Designing a minibinder against NrdH-redoxin

An arginine, long and positively charged, stands out from a helix of NrdH-redoxin, a small redox protein, here from Micrococcaceae. A lysine lies one turn further along, and a valine sits near the start of the same helix. This was the site addressed by a helical minibinder of 73 residues. All structures were computed, and every effect on binding was judged from those models rather than measured.

Target sequence: MTINLYTPAEGCVQCNATIRTLDKLGVKYNKFTADPAEDVDGLLGEAIRERAAQGNLGQQFPFVQIFNEEHELTAEWCGNRPDMIATHVQAAL

Starting binder: SEFIKYKEDVGDELMDEVEELTSKEEKIKLGRKYYKDTSSKLSKDQQKTFRKYFKEVLELFLSEKEALDILNN

Folding the sequences together gives this model.
Amino acid sequence: MTINLYTPAEGCVQCNATIRTLDKLGVKYNKFTADPAEDVDGLLGEAIRERAAQGNLGQQFPFVQIFNEEHELTAEWCGNRPDMIATHVQAAL
Amino acid sequence: SEFIKYKEDVGDELMDEVEELTSKEEKIKLGRKYYKDTSSKLSKDQQKTFRKYFKEVLELFLSEKEALDILNN
């Protein structure tokens, strides 16, 4: 299982809440920061917002994606979603 | 900055305690205590920034109306 987490650099309360939950579960995740220092052309941040809009997911950070061992997307969401973490992360441990 | 870290640490401490509570009334009382205690230590400019941040923290476990009631009273 691969967990990808996309956040702004700072000031994201929902991101901190999501990270806090994942850390308490003891799971590993990849964190990608969509801020000007690490996303110089804004391409990562723009691509994330576009995908969230196309999926009708909302546009609140964090953006979260779960992949299985075959690298297939199994779940994605925006914002702090303890229910989605329980269903797609905790239950799969 | 020290202030950025300080406000985030306060939010994290509140969430640690709130997760052990089952009563919404107790959660509201705790959120109100944290807001009043923290705000009393801040400059007016810091209070403005903290208020915006803390509203989002409260909304992790309260409605917007409940959060605003804490911040305004």

In the starting model, D16 and E19 on the binder's first helix each formed salt bridges with target R20 and K24. On its third helix, Y53, E56, V57 and L60 gathered around target V13, with L60 also reaching target A17. In each round a script applied mutations to the best design so far, the incumbent, and the variant was compared with it. Mutations always refer to the binder.

Round 1. The M15K/V57W variant's predicted grip on the target was looser than before. In the binder, M15 on the first helix had grazed target R20, and V57 on the third had rested against target V13. The variant could not be placed on the target with confidence, so its contacts were unknown. A lysine beside an arginine could be repelled, and a tryptophan could crowd a valine, but this round did not separate the two.

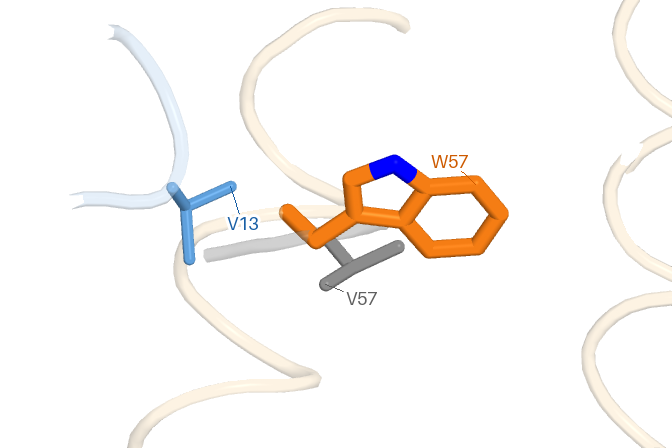
V57W near target V13, overlaid on the earlier pose, with the old side chain gray, the new one orange and target residues blue. Here and below, any dashes link polar atoms that lie close in one sampled model; the text goes by what most predictions agree on, which may be fewer bonds.

Round 2. With the binder carrying E19A/L60F, its modelled affinity fell. No dependable binding arrangement emerged. Alanine could not keep the salt bridges from binder E19 to target R20 and K24, while phenylalanine put a rigid ring where L60 had fitted against target V13 and A17. Either change could have accounted for the loss.

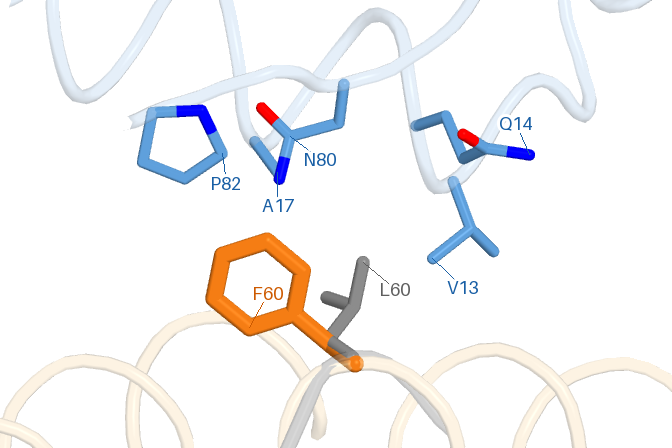
L60F overlaid on the earlier pose, near target V13, Q14, A17, N80 and P82.

Round 3. When E56I/L60Y was made, the binder was predicted to bind worse. Both positions, on the third helix, had touched target V13, and the new complex was too uncertain to interpret. Isoleucine might seem a natural partner for valine, but its branching near the backbone suits a helix less well, and tyrosine may have been too large for the leucine's place.

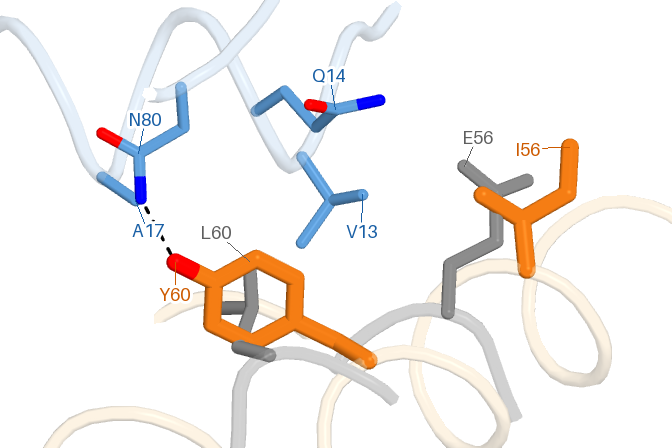
E56I/L60Y beside target V13, Q14, A17 and N80.

Round 4. The D16Y/E19Q/Y53L variant seemed, in the models, to bind less strongly than the incumbent. It removed both binder carboxylates that had paired with target R20 and K24, along with the ring against target V13, and its placement was unreliable. Glutamine keeps the shape of glutamate and can form hydrogen bonds, but lacks the charge needed for a salt bridge.

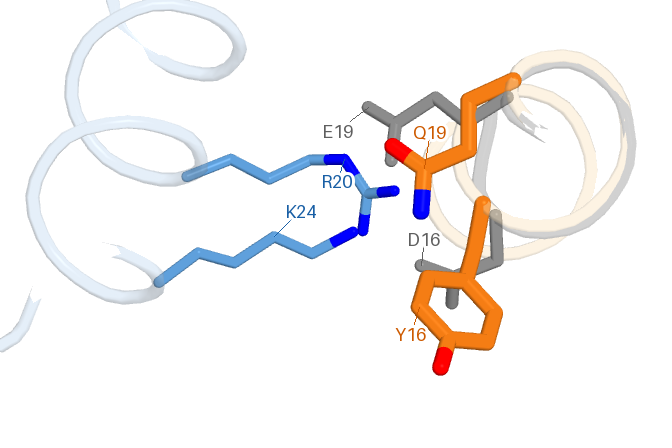
D16Y and E19Q overlaid on the earlier pose, facing target R20 and K24.

Round 5. Predicted affinity following D16R/E56F turned out lower. Binder position 16 now presented a positive charge to target R20 and K24, its former partners, making repulsion a plausible cause. The phenylalanine also added bulk beside target V13. Without a trustworthy model of the complex, neither explanation could be checked.

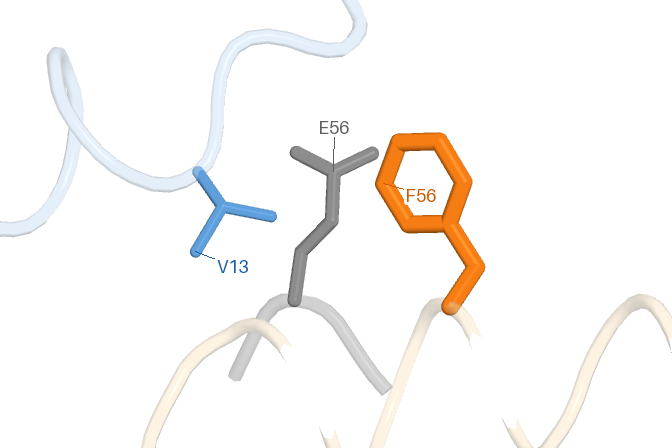
E56F overlaid on the earlier pose, next to target V13.

Round 6. Consider E19I/Y53L/E56I. Relative to the incumbent, computed affinity was lowered. The binder gave up the acid that linked position 19 to target R20 and K24, and two neighbors of target V13 became aliphatic. No convincing pose resulted, which suggested that hydrophobic side chains alone could not replace the original mixture of charge and shape.

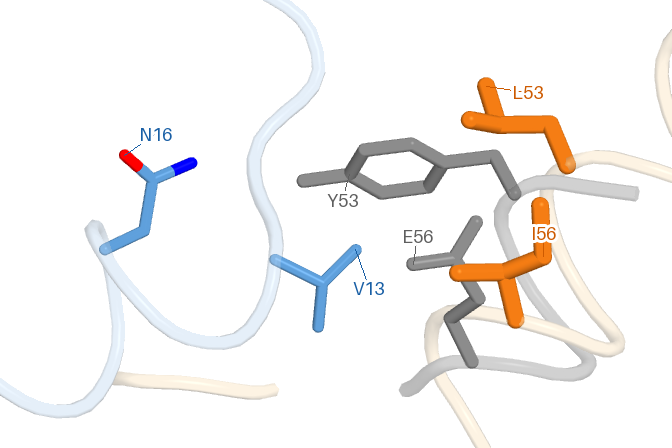
Y53L and E56I overlaid on the earlier pose, near target V13 and N16.

Round 7. The E8A/V57E variant's modelled grip was looser than the incumbent's. Binder E8, on the first helix, had made only glancing contact with target G11 and N16, whereas V57 had lain against target V13. The variant's position was uncertain. Burying a carboxylate against a valine would be costly, although the loss of E8 may also have mattered.

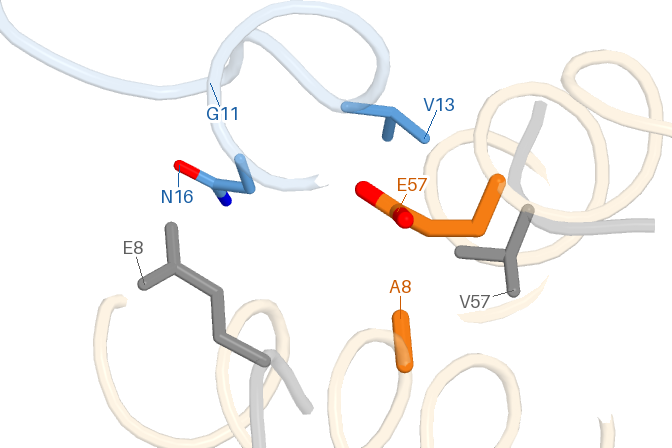
E8A/V57E overlaid on the earlier pose, with target G11, V13 and N16.

Round 8. With I4H/V57W in the binder, predicted affinity held steady. Histidine at binder position 4 brushed target E10, as isoleucine had, and W57 took over the contact with target V13. Binder M15 also settled against target R20. There was evidently room for tryptophan at 57, which made M15K the likelier culprit in round 1, unless I4H was compensating here. The starting design remained the incumbent.

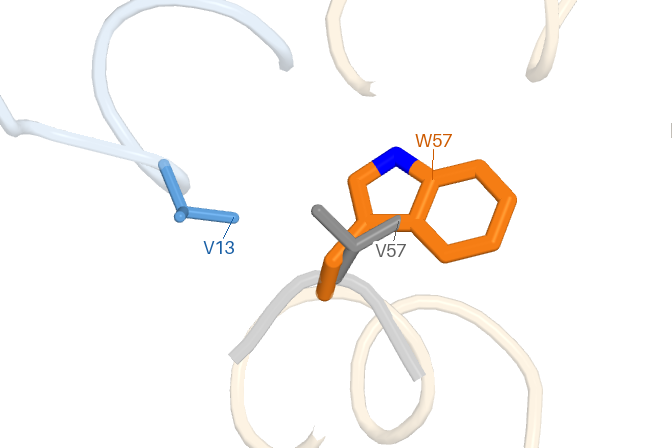
V57W beside target V13.

Round 9. When D16E/E56L was made, the binder was expected to bind about equally well, but it adopted a different pose. Binder E16 had no stable partner in place of target R20 and K24, and L56 left target V13 for the hydrophobic target residues F32 and L44. The tie therefore said little about how these mutations suited the original site, and they were not kept.

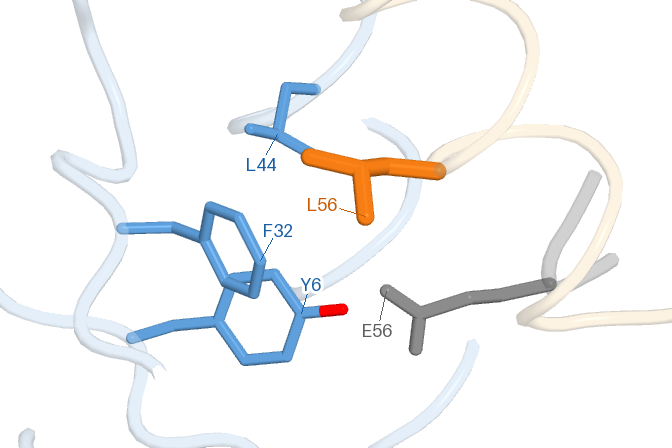
E56L with target Y6, F32 and L44, the old binder overlaid on the new pose.

Round 10. The Y53W/E56D variant appeared in the models to bind about as strongly as the incumbent. Both new side chains still lay against target V13. One aromatic ring had replaced another and one acid had replaced another, so conserved chemistry probably explained the tolerance. With nothing gained, the starting design stayed.

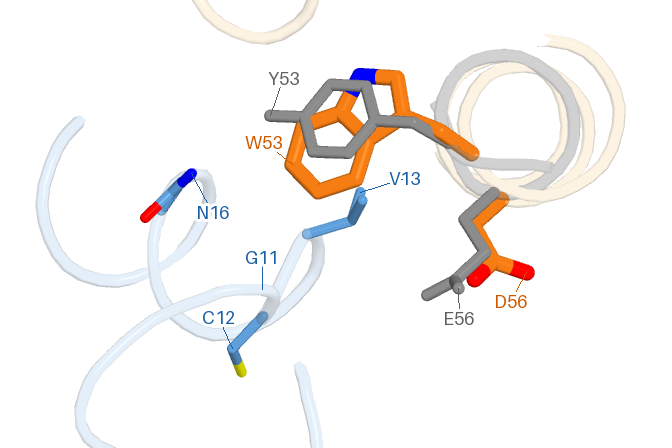
Y53W/E56D near target G11, C12, V13 and N16.

Round 11. Computed affinity following M15A/S40K turned out higher. Binder A15 skimmed target R20 much as methionine had, and position 40, on the second helix, had no lasting target contact before or after. Elsewhere, binder Y53 gained packing against target G11. Alanine and lysine both favor helices and may have steadied the fold, but the contacts did not show which mutation helped. This variant became the incumbent.

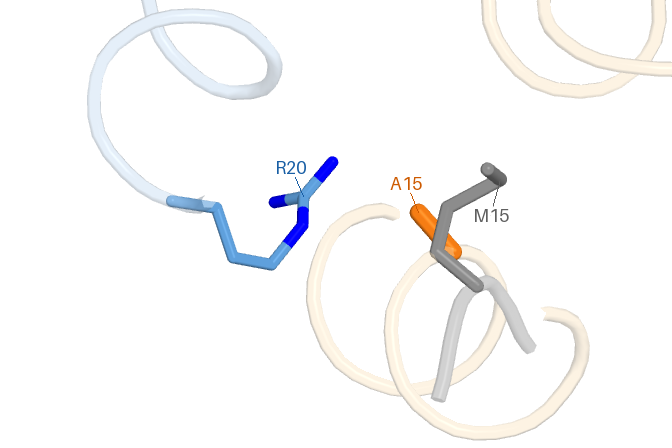
M15A next to target R20.

Round 12. Consider G11A/D12E/A15M. Against the new incumbent, predicted affinity was raised. On the first helix, binder E12 kept the salt bridge that aspartate had made with target R20 and, being longer, also lay along that arginine. The restored M15 now packed against R20 too. Binder A11 did not engage the target, though replacing glycine may have stiffened the helix. Together these changes apparently outweighed the loss of the binder E8 hydrogen bond and Y53 packing at target G11. The variant was carried forward, still bearing S40K.

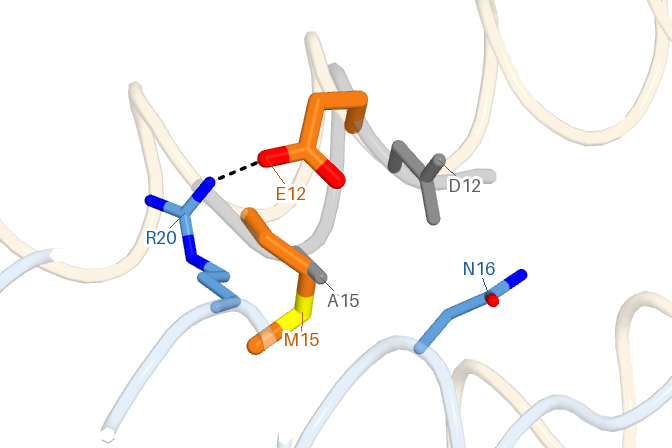
D12E and A15M with target N16 and R20.

Round 13. The E8A/E19A/L60F variant's predicted grip was much looser than before. It repeated the mutations of round 2 and also trimmed binder E8, which lay near target G11 and N16. The model could not settle on a complex. The improved packing around target R20 apparently did not make up for losing the E19 salt bridges while altering the contact with target V13 and A17.

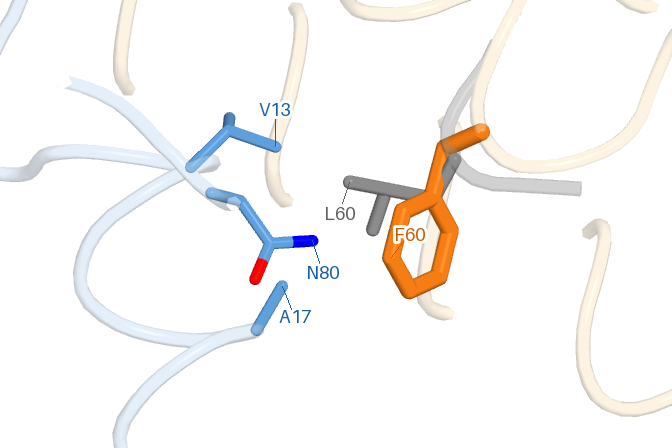
L60F beside target V13, A17 and N80.

Round 14. With the binder carrying M15E/D16Y, expected affinity fell sharply. Binder M15 had packed along target R20, and D16 had paired with its charge. Moving the acid one position back might look like a fair exchange, but neighboring residues in a helix point about 100 degrees apart. Both interactions may have been lost, though the complex was too doubtful to confirm it.

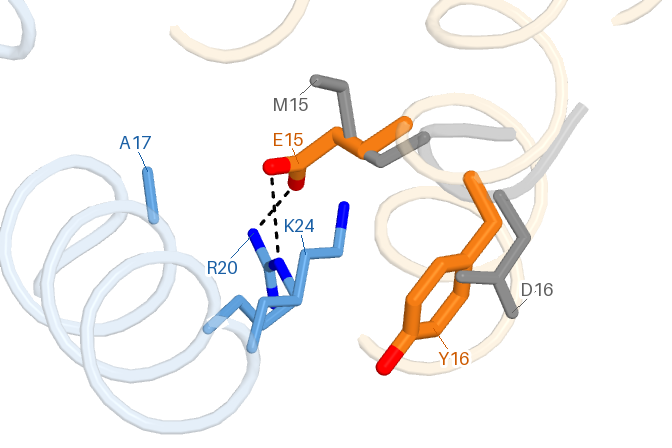
M15E/D16Y near target A17, R20 and K24.

Round 15. When D16Q/E19F was made, the binder was predicted to bind far worse. Neither replacement could form a salt bridge with target R20 or K24, and no credible arrangement was found. An aromatic ring can stack against arginine, but as in round 4, a ring and an amide seemed poor substitutes for the two acids.

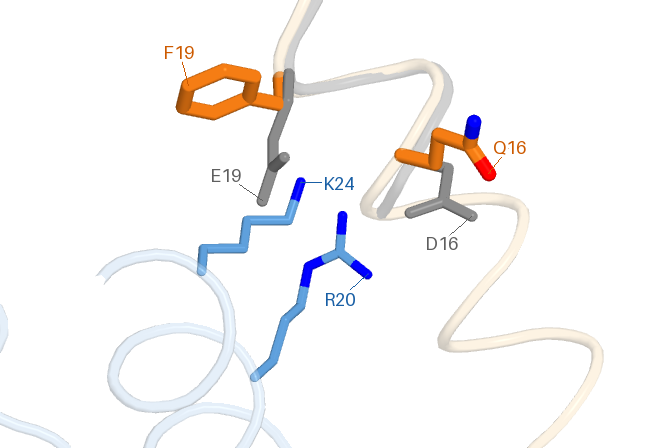
D16Q/E19F overlaid on the earlier pose, facing target R20 and K24.

Round 16. The D16S/Y53H/L60V variant seemed by computation to bind much less strongly than the incumbent. Serine removed a charged partner of target R20, while histidine and valine offered less surface to target V13 than tyrosine and leucine had. With both halves of the interface altered and the placement unresolved, no single cause could be assigned.

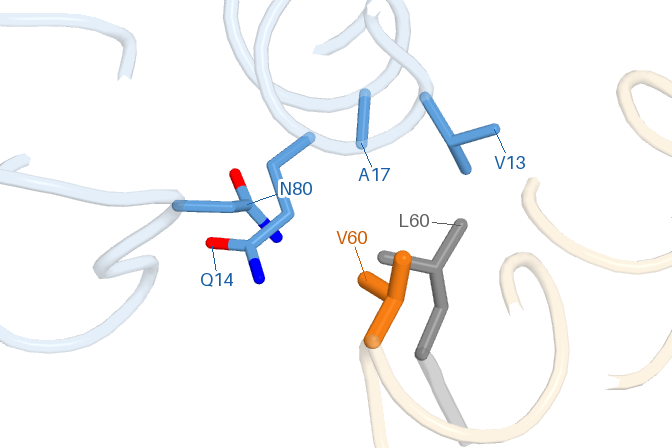
L60V with target V13, Q14, A17 and N80.

Round 17. Modelled affinity following D16Q/V57L/L60V turned out far lower. Again a salt bridge to target R20 was given up, and again the binder had no well-defined position. Exchanging valine and leucine on the third helix preserved its composition but moved the bulk, and the shorter V60 may not have spanned target V13 and A17.

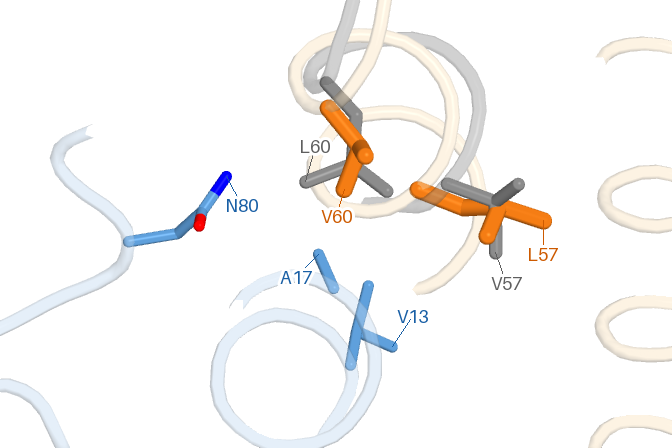
V57L and L60V beside target V13, A17 and N80.

Round 18. Consider K7I/K55Y. Relative to the incumbent, predicted affinity was greatly raised. Neither position, on the first and third helices respectively, held a steady target contact before or after. Yet the backbone of binder S1 gained a hydrogen bond to target E10, binder E8 regained its hydrogen bond to the backbone of target G11, and Y53 again rested on that glycine. Binder E12 lost its packing on target R20 but kept the salt bridge. The effect was presumably indirect, perhaps through helix packing or the removal of two positive charges near a partly basic site. This variant became the incumbent.

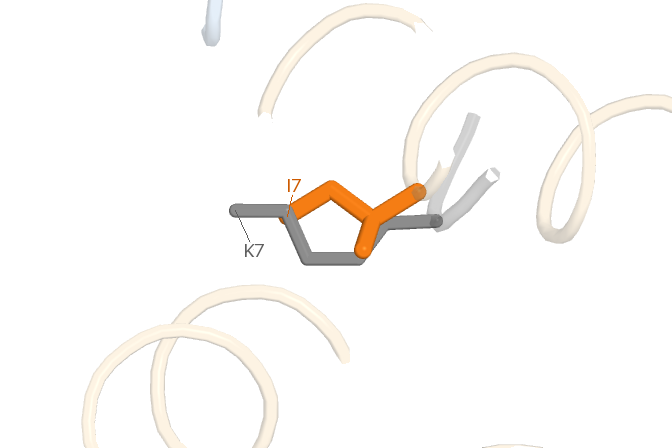
K7I, with no target residue close enough to be drawn.

Round 19. The Y53R/L60Y variant's computed grip was far looser than the incumbent's. Binder Y53 had covered target G11 and V13, and L60 had covered target V13 and A17. No reliable complex was obtained. A flexible, charged arginine probably could not stand in for the flat ring, and tyrosine at 60 had also accompanied the loss in round 3.

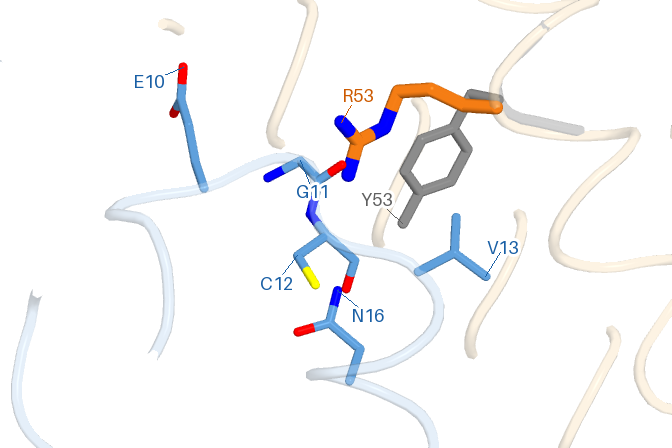
Y53R overlaid on the earlier pose, near target E10, G11, C12, V13 and N16.

The best design overall was that of round 18, carrying K7I/G11A/D12E/S40K/K55Y. It was predicted to bind far better than the starting binder, and its interface was modelled with confidence.

Final binder: SEFIKYIEDVAEELMDEVEELTSKEEKIKLGRKYYKDTSKKLSKDQQKTFRKYFYEVLELFLSEKEALDILNN

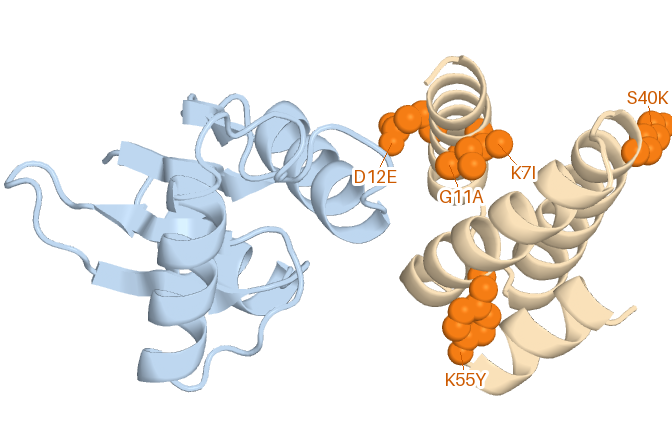
The final complex, with the target pale blue, the binder pale orange and side chains that differ from the start as orange spheres.

What did this target want? Every round changed several residues at once, so preferences at single positions remained inferences. Opposite target R20 and K24, the predictions favored acids on the binder's first helix: E12, D16 and E19 all paired with R20, and E19 also with K24. Every variant that removed the negative charge at 16 or 19 fared worse. Binder position 15 suited an uncharged side chain, with methionine lying along R20 and contributing a backbone hydrogen bond, whereas lysine and glutamate there appeared only in losing variants.

Around target V13, the predictions favored an aromatic at binder position 53, an acid at 56, a hydrophobic residue at 57 and leucine at 60. Tryptophan was tolerated at 53 and, in one pairing, at 57, but every variant with a larger or smaller residue at 60 lost ground. At the edge of the site, binder S1 and I4 met target E10, and binder E8 formed hydrogen bonds with target G11 and N16.

The predictions thus favored keeping the acids and the leucine, avoiding positive charge opposite R20 and new charges against V13, and exploring positions outside the contact surface, where the largest modelled gain arose.